# Side-chain replacements in a nanobody against a Morganella morganii ferredoxin domain protein

The target is a (2Fe-2S) ferredoxin domain-containing protein from Morganella morganii.

Target sequence: MYLPGGDSAADAKQAGDVMTELEKQSNSREPKAESNPNWEKTPPYRYHLFFCMGPRCVCRGAKSLLMQLRHQLVVRNLFENENGVLLTRSHCQYPCNQGPLVTVYPDNLWYRLTTPEEIHLFVSEQIEQGRVVPSLLADHK

Starting nanobody, numbered sequentially along the chain: QVQLQESGGGLVQAGGSLRLSCAVSGITVSEAAPYWYRQAPGKQRELVAIIFSSGDIIYADSAKGRFTISRDNTKNTVYLQMDNLKPEDTAVYYCNAFGNYEDYWGQGTQVTVSS

Modelled complex:
Amino acid sequence: MYLPGGDSAADAKQAGDVMTELEKQSNSREPKAESNPNWEKTPPYRYHLFFCMGPRCVCRGAKSLLMQLRHQLVVRNLFENENGVLLTRSHCQYPCNQGPLVTVYPDNLWYRLTTPEEIHLFVSEQIEQGRVVPSLLADHK
Amino acid sequence: QVQLQESGGGLVQAGGSLRLSCAVSGITVSEAAPYWYRQAPGKQRELVAIIFSSGDIIYADSAKGRFTISRDNTKNTVYLQMDNLKPEDTAVYYCNAFGNYEDYWGQGTQVTVSS
């Protein structure tokens, strides 16, 4: 299993005491928004997945698991089509001790996916067949 | 700054061929997973082909046997060779590179196949 190069998943650095100064600088030199026709509409999907890329999920292996999940979706023709998935990278979804977290909508299911085997099972059951995999649900309540 | 620029589109008669190019800067194509997508007017965007950093390739059913994705790591460029073109291949073709856990998009190149 391989990963793309670079480490871009680090959270934006936040410093409460410094935020006002950064906001002033940002406002005085705000760059113009770019546009692209591909940013106009969402692609087709049956499930909207939010994969946590917040720092505590990243420390639990979220980067590698995101790559593996996306790979599995693509190879099975379940990526960005009417029977498959729109995969959104999110910041923290809160229950980080249960991470790496993936939430599934509209069903409102919260999964913890930690191994390639769990990803395979999740894709084959939840995404392909629409069947919940209770053993992979996060204990977040 | 990551930039992707497609080229090679144009008007071609059915049965003809075109070779699309996607010049990439700011990331290395051998370490990313380049995708080709297309979007016809009034239709949703559809995946055409992917080449993974491993070299593994996937084609959409509509492209199998007619289209070939490749990359040239020395030029940091991705290609889509399209043969035996049909009017239904008419679309704007976009390259995308998935790297550094982000998606980067070009502006697209128009392919028009006349019957």
């Amino acid at each position: 299993m391989y990963l793309p190069g670079g480490d871009s998943a680090a959270d934006a650095k936040q410093a409460g005491d410094v935020m006002t100064e950064l906001e002033k600088q940002s406002n005085s030199r705000e760059p113009k928004a770019e546009s692209n026709p591909n940013w106009e509409k969402t692609p087709p999907y049956r499930y909207h997945l939010f994969f946590c890329m917040g720092p505590r999920c990243v420390c639990r292996g979220a980067k590698s698991l995101l790559m593996q999940l996306r790979h599995q979706l693509v190879v099975r023709n379940l990526f960005e089509n009417e029977n498959g998935v729109l995969l959104t990278r999110s910041h923290c979804q809160y229950p980080c001790n249960q991470g790496p977290l993936v939430t599934v909508y509209p069903d409102n299911l919260w999964y913890r996916l930690t191994t390639p085997e769990e990803i395979h099972l999740f894709v084959s059951e939840q995404i392909e067949q629409g069947r919940v995999v209770p053993s992979l649900l996060a204990d977040h309540k | 700054q990551v930039q992707l620029q497609e080229s090679g589109g144009g008007l071609v008669q059915a049965g003809g061929s075109l070779r699309l190019s996607c010049a990439v800067s700011g990331i290395t194509v051998s370490e990313a997973a380049p995708y080709w997508y297309r979007q016809a007017p009034g239709k949703q965007r559809e995946l055409v082909a992917i080449i993974f950093s491993s070299g593994d390739i996937i084609y959409a059913d509509s492209a199998k046997g007619r289209f070939t994705i490749s990359r040239d790591n020395t030029k940091n460029t991705v290609y889509l060779q399209m043969d035996n073109l049909k009017p239904e291949d008419t679309a704007v073709y976009y390259c995308n590179a998935f790297g550094n856990y982000e998606d980067y998009w070009g502006q697209g190149t128009q392919v028009t196949v006349s019957s």

All structures and effects described here are computed by structure prediction rather than measured, and real binding may differ.

## Round 1: Y101H

Benchmarked against the starting design, the first parent, Y101H ranks lower for predicted binding. In the binder's CDR3, Y101 lies against target M53, K63 and M67 and makes a backbone hydrogen bond to R89. Histidine yields no reliable pose, perhaps because its smaller, more polar ring covers this methionine-rich patch poorly.

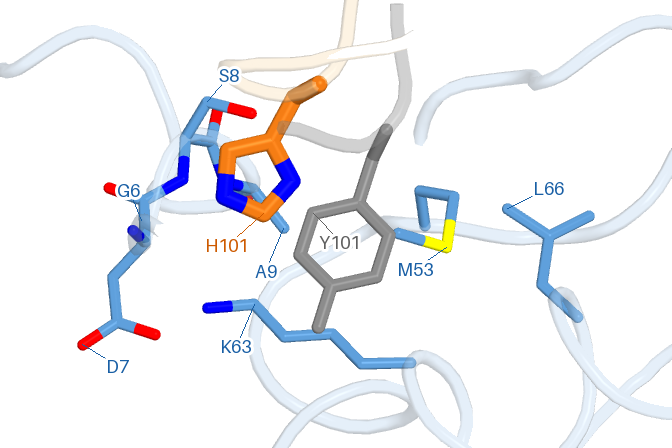
Y101H overlaid on the parent's pose near target M53, K63 and L66, with the old side chain gray, the new one orange and target residues blue. Only one of the repeated predictions is pictured each time, with dashes for its possible hydrogen bonds; some don't hold up in repeat predictions, and the text doesn't count them.

## Round 2: E31L + S53Y + Y101W

The E31L + S53Y + Y101W variant is predicted to keep roughly the parent's affinity. Binder W101 retains target M53, K63 and the backbone bond to R89, while M67 now meets Y53 of CDR2. Position 31 in CDR1 makes no lasting contact either way. Another large aromatic thus seems tolerable at 101, at least in this combination. The parent is unchanged.

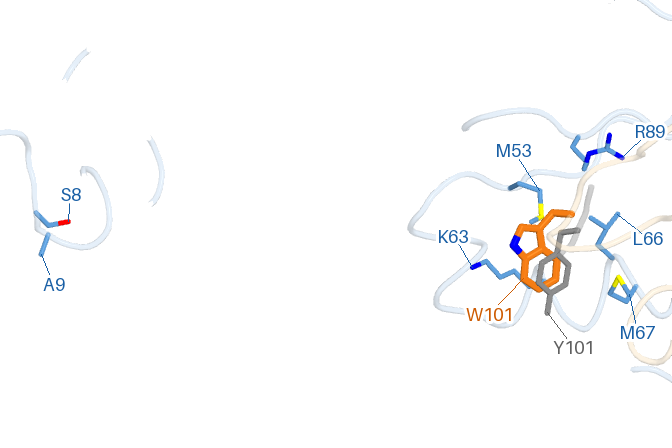
Y101W with target M53, K63, M67 and R89.

## Round 3: S53Y + Y101R

Within the binder, S53Y + Y101R decreases the predicted affinity, and the model cannot place the variant with confidence. Since Y53 was tolerated in the previous combination, arginine is the likelier cause: it trades an aromatic ring for a positive charge near target K63.

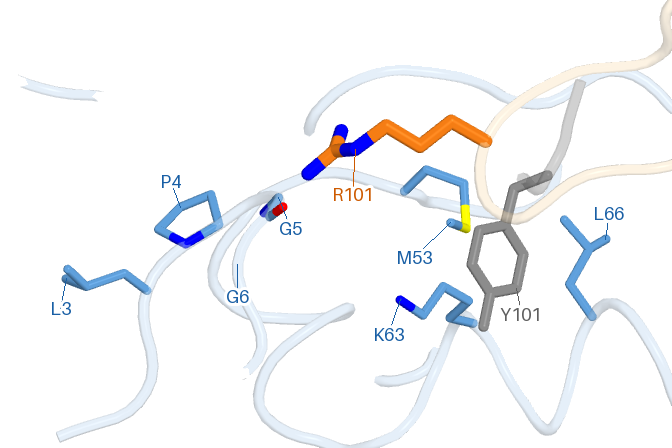
Y101R with target M53, K63 and L66.

## Round 4: Y35L + Y101Q + D103Y

The modelled grip of Y35L + Y101Q + D103Y on the target loosens, and no dependable pose emerges. Besides removing the ring at 101, these replacements give up the hydrogen bond from Y35 in CDR1 to target R70 and the salt bridges from D103 in CDR3 to target R70 and R89. Their separate costs are unknown.

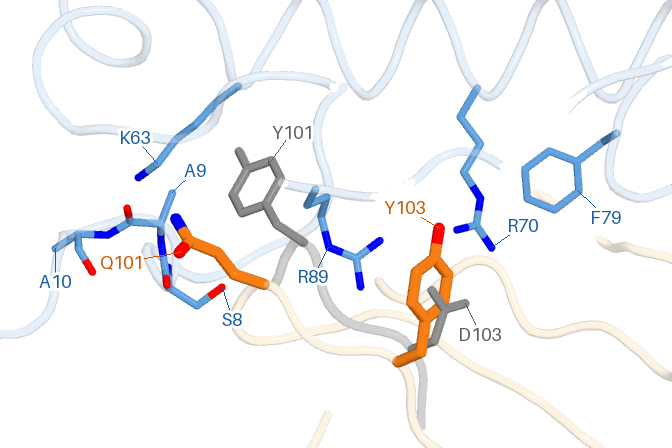
Y101Q + D103Y overlaid on the parent's pose near target K63, R70 and R89.

## Round 5: D103S

Variant D103S, assessed against the target, shows essentially no change in predicted affinity. Serine gives up both salt bridges and only grazes target W39. Binder F98, Y101 and E102 now press against target R89, possibly compensating, although contacts with target V74 and M67 thin out. The aspartate appears dispensable in this setting, but with no gain the parent stands.

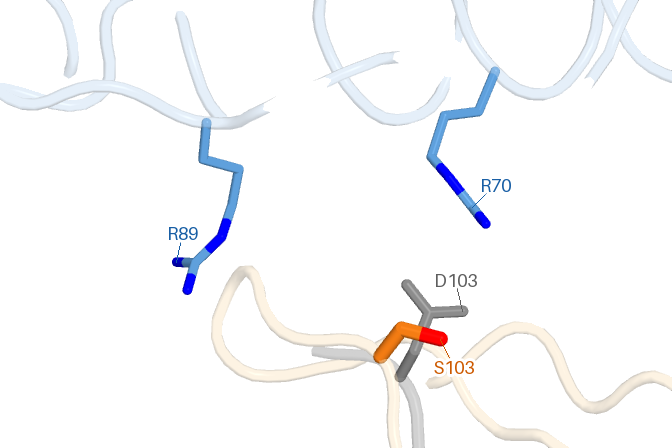
D103S with target R70 and R89.

## Round 6: I50F + Y101R

One would expect I50F + Y101R to bind more weakly than the parent. In CDR2, I50 rests on V74 of a target helix, but the variant's pose is too uncertain to show how phenylalanine fits. Both variants carrying R101 fare worse, which again suggests that arginine is unsuitable there.

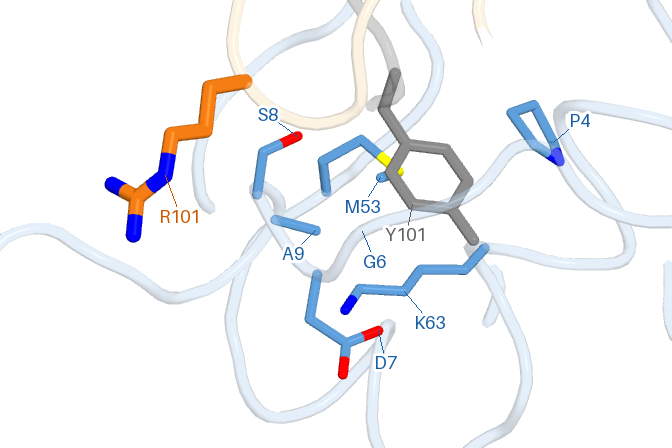
Y101R overlaid on the parent's pose near target M53 and K63.

## Round 7: E31D + Y35E + F52K

Benchmarked against the parent, E31D + Y35E + F52K ranks higher for predicted binding and becomes the new parent. Where the binder's tyrosine lay against target R70 and hydrogen-bonded to it, E35 forms a salt bridge, plus a hydrogen bond to target H71. In CDR2, K52 keeps only H71 of the phenylalanine's target partners, H71, V74 and V75. D31 has no stable contact.

The pose shifts: binder Y37 bonds to target R70, and G99 takes over the backbone bond to R89 as Y101 leaves K63 and M67. Charge pairing with R70 plausibly drives the gain, though this round cannot separate the replacements.

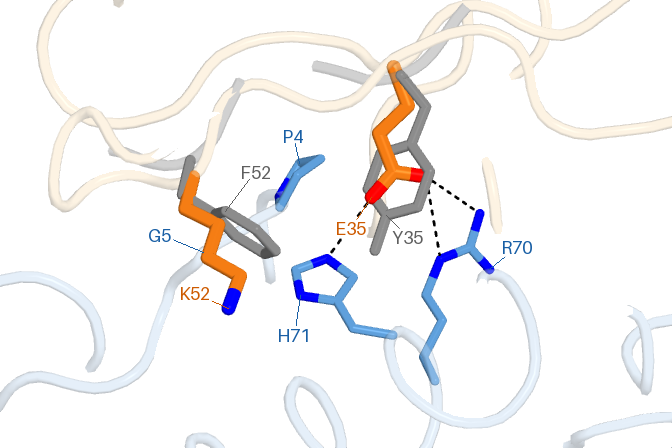
Y35E + F52K near target R70 and H71, with the earlier binder overlaid on the new pose.

## Round 8: E35H + G99W + Y101D

The E35H + G99W + Y101D variant is predicted to lose much of its affinity, and its placement is uncertain. Histidine removes the charge that pairs with target R70. Tryptophan adds bulk where the CDR3 backbone bonds to target R89, and aspartate replaces a tyrosine that only brushes R89 in this parent. Any of these could contribute.

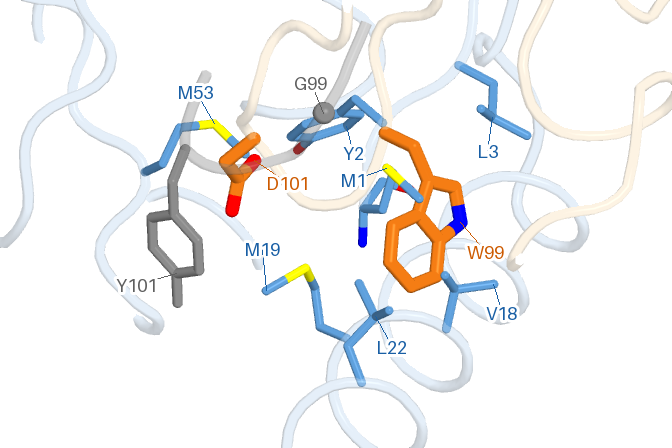
G99W + Y101D overlaid on the parent's pose near target M1, Y2, L3 and M53.

## Round 9: A33K + E35Q + S54G

Within the binder, A33K + E35Q + S54G lowers the computed affinity. Q35 still hydrogen-bonds to target R70 but, being neutral, cannot form the salt bridge. K33 in CDR1 just reaches target M67, and position 54 in CDR2 stays out of steady contact. The pose moves, breaking the bonds from binder Y37 and G99. The loss is consistent with R70 preferring a charged partner.

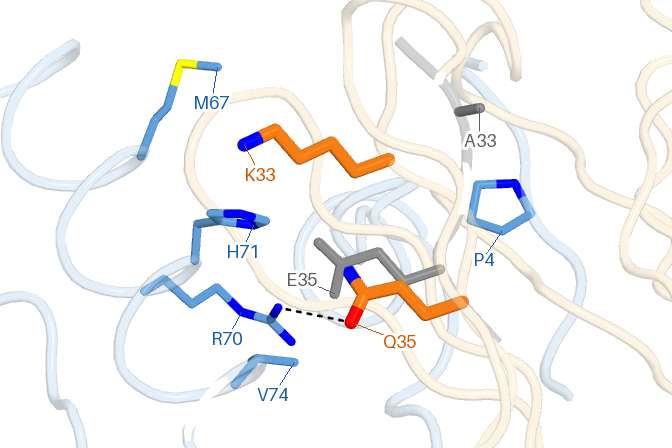
A33K + E35Q with target M67, R70 and H71.

## Round 10: P34M

The modelled grip of P34M tightens greatly, making it the new parent. Neither proline nor methionine at this CDR1 position touches the target consistently, so the effect is presumably indirect. As the pose adjusts, binder K52 hydrogen-bonds to target H71, I58 leaves target V75, and D103 moves away from the like charge of target E80. Removing proline may relax the backbone beside E35, but the contacts alone do not explain so large a gain.

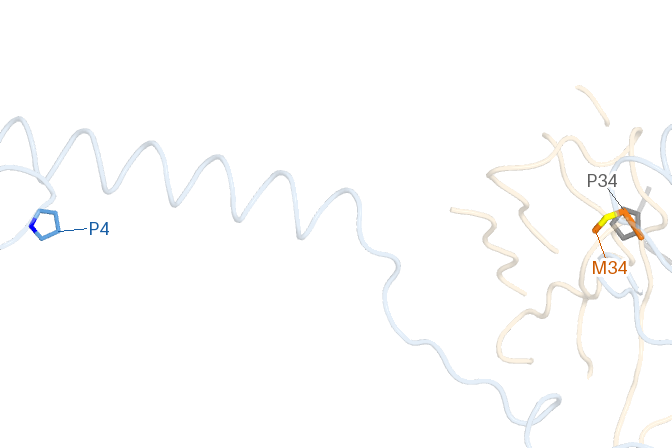
P34M with target P4.

## Round 11: E35Q + K52T + F98Q

Variant E35Q + K52T + F98Q shows a large loss in predicted affinity and has no trustworthy pose. It gives up the salt bridge to target R70 and the lysine that bonds to target H71. It also puts a polar amide in place of the CDR3 ring of F98, which lies against target L66, M67, R70 and R89. Disturbing so much of the contact with one helix probably explains the size of the loss.

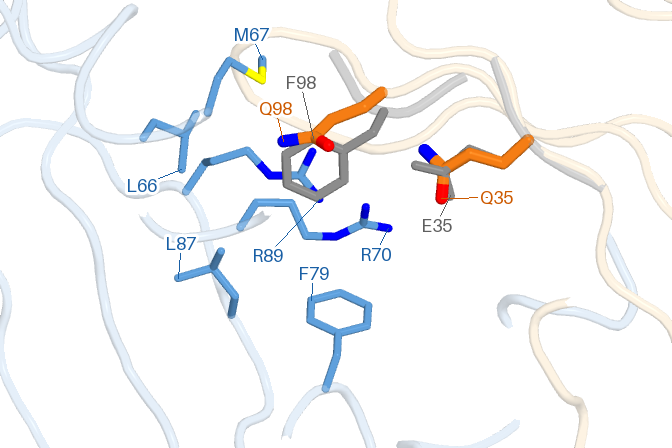
E35Q + F98Q overlaid on the parent's pose near target L66, M67, R70 and R89.

## Round 12: I58V + Y101F

One would expect I58V + Y101F to bind less tightly than the parent. In CDR2, the shorter valine loses the isoleucine's contact with target V74 and merely skims H71. Binder F101 meets target M53 as the tyrosine did. Reduced nonpolar contact at 58 could account for the decline, although a role for the missing hydroxyl cannot be excluded.

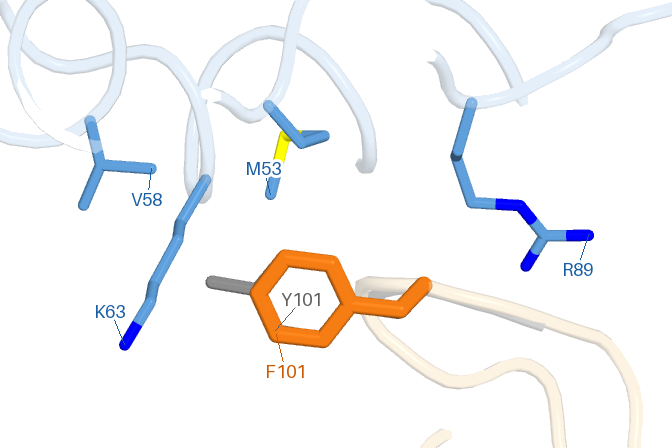
Y101F with target M53, K63 and R89.

## Round 13: G99Y + N100D

Benchmarked against the parent, G99Y + N100D ranks higher for predicted binding and is carried forward. Surprisingly, both CDR3 positions lose their contacts: G99 bonded through its backbone to target R89 and N100 lay against M53 and K63, whereas neither new residue holds the target steadily.

In the shifted pose, framework Q44 leaves target P44 for the loop residues N77, N81 and N83, and binder Y101 covers target M53, K63, L66 and M67. The pair may work by reshaping CDR3, though neither can be credited alone.

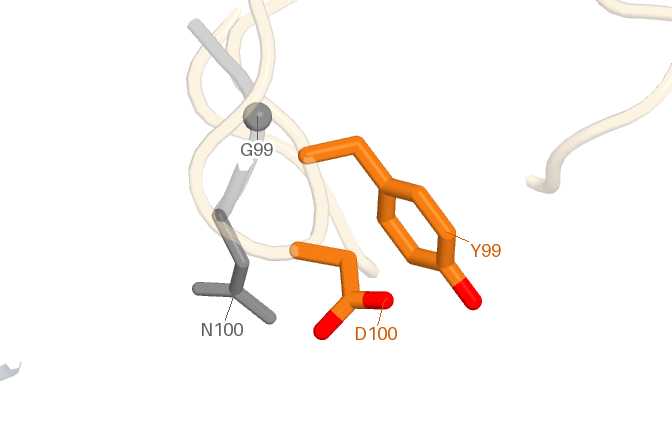
G99Y + N100D with the earlier binder overlaid on the new pose and no target residue close enough to draw.

## Round 14: E35D + F98D + Y101P

The E35D + F98D + Y101P variant is expected to lose affinity sharply, and no convincing pose is found. Both CDR3 rings that contact target M67 are gone, and proline also constrains a backbone that bonds to target R89. Binder D35 keeps the negative charge with a shorter reach, but cannot be judged amid these changes.

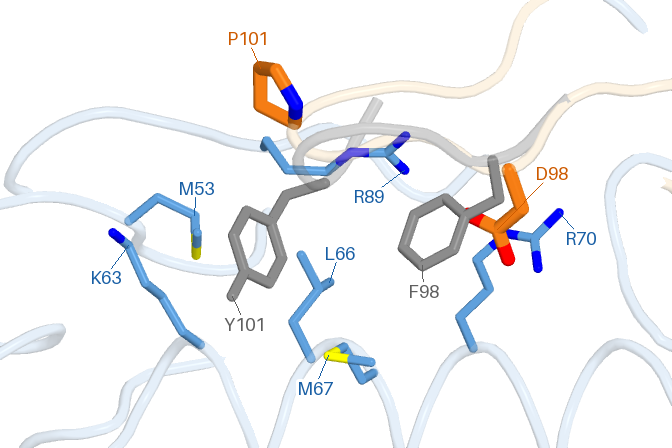
F98D + Y101P overlaid on the parent's pose near target M53, M67, R70 and R89.

## Round 15: I50F + Y101D + D103Q

Within the binder, I50F + Y101D + D103Q greatly decreases the predicted affinity, despite new contacts. F50 spreads over target H71, V74 and V75, and D101 forms a salt bridge with target K63. However, D101 does not reach target M67, and Q103 exchanges the salt bridges to target R70 and R89 for hydrogen bonds to R70 and E80. The pose shifts, pulling binder Q44 off target N77 and N83. The added contacts apparently cannot offset these losses.

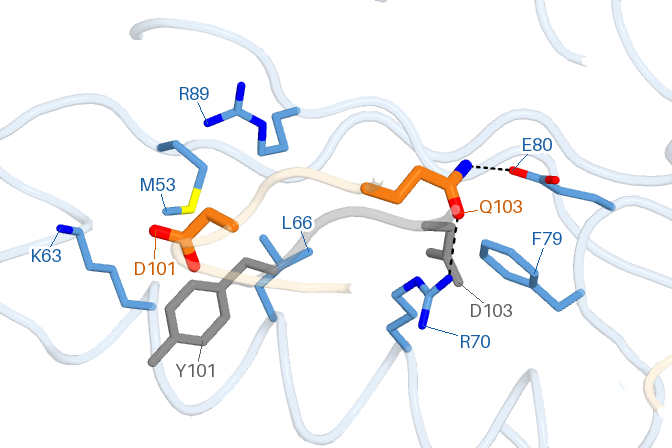
Y101D + D103Q with target M53, K63, R70, E80 and R89.

## Round 16: F98D + Y101L

The modelled grip of F98D + Y101L loosens greatly, leaving the pose unresolved. Leucine keeps binder position 101 nonpolar, but aspartate puts a charge where F98 lay against target M67 and R70. Even beside an arginine, an acid may be a poor substitute for that ring, though the leucine could share responsibility.

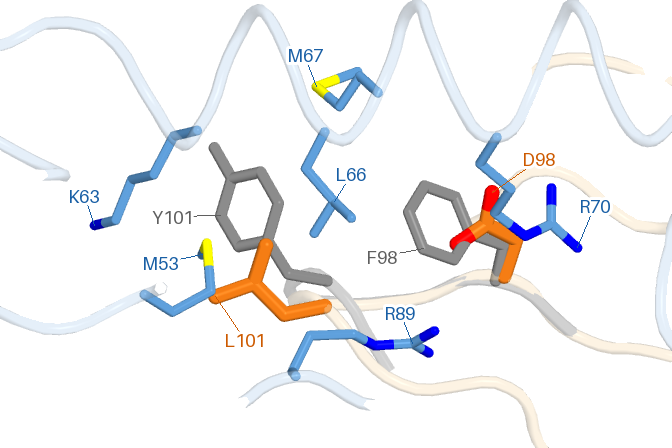
F98D + Y101L overlaid on the parent's pose near target M53, L66, M67 and R70.

## Round 17: K52F + E102R

Variant K52F + E102R suffers a large loss in predicted affinity. Restoring phenylalanine at binder position 52 gives closer contact with target H71. In CDR3, however, R102 sets a positive charge against target R89, which the glutamate only grazed. Binder D103 loses its salt bridge to R89, and F98 parts from target M67. Repulsion is the likelier cause, although it is not tested alone.

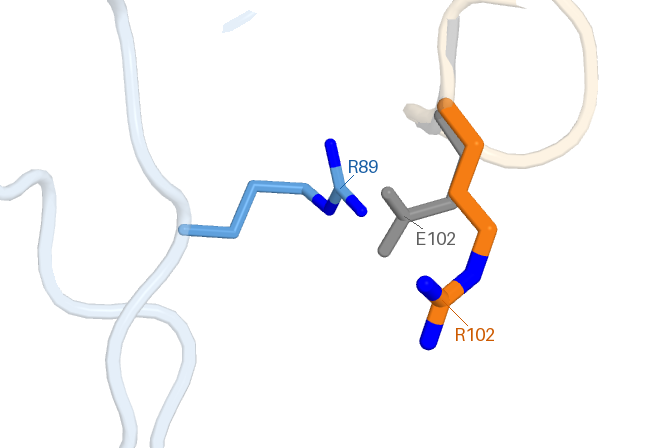
E102R with target R89.

## Round 18: E35L

One would expect E35L to bind far more weakly than the parent. Leucine cannot form the salt bridge and makes only glancing contact with target R70 and V74. Framework Q44 and R45 also lose hydrogen bonds to target N77 and N81. This single replacement is the clearest evidence that the binder's glutamate anchors the interface.

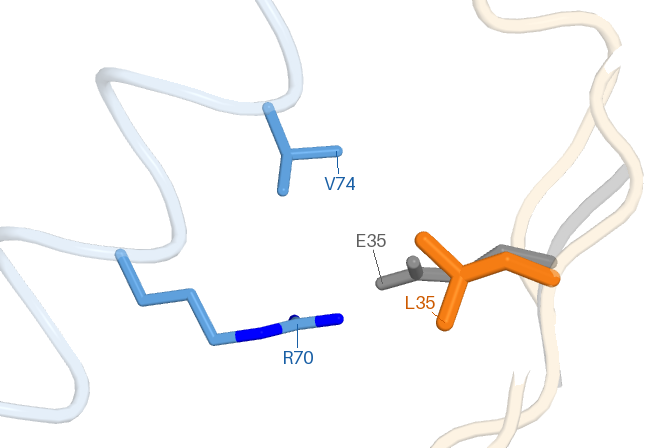
E35L with target R70 and V74.

## The final design and what the target favors

The best design is the parent from round 13, carrying E31D + P34M + Y35E + F52K + G99Y + N100D. It is predicted to bind far better than the starting nanobody, with a confidently modelled interface.

Final sequence: QVQLQESGGGLVQAGGSLRLSCAVSGITVSDAAMEWYRQAPGKQRELVAIIKSSGDIIYADSAKGRFTISRDNTKNTVYLQMDNLKPEDTAVYYCNAFYDYEDYWGQGTQVTVSS

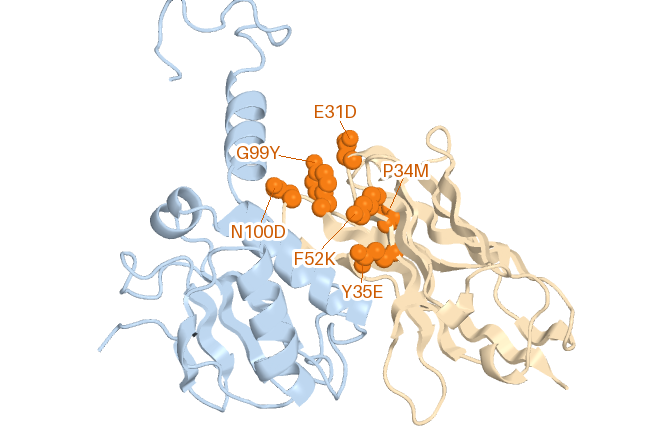
The whole final complex, with the target pale blue, the binder pale orange and side chains that differ from the start as orange spheres.

The predictions favor a binder organized around target R70, with glutamate at 35 supplying a salt bridge and N96 a hydrogen bond. Binder D103 pairs with target R70 and R89, although serine is tolerated there in the starting design. Aromatic residues suit binder positions 98 and 101: phenylalanine against target M67 and R70, and tyrosine across M53, K63, L66 and M67.

The framework completes the interface, with Q44, R45, L47 and W105 engaging the target loop from N77 to N83, and L47 also covering V74 and V75. These binder positions remain unvaried, so their preferences are unknown. Away from direct contact, the predictions favor methionine over proline at 34, and the Y99 and D100 pair.

They disfavor neutralizing E35 and replacing the rings at 98 or 101 with small or charged side chains. Arginine at 101 or 102, near target K63 and R89, also seems best avoided, though that evidence comes only from combined replacements.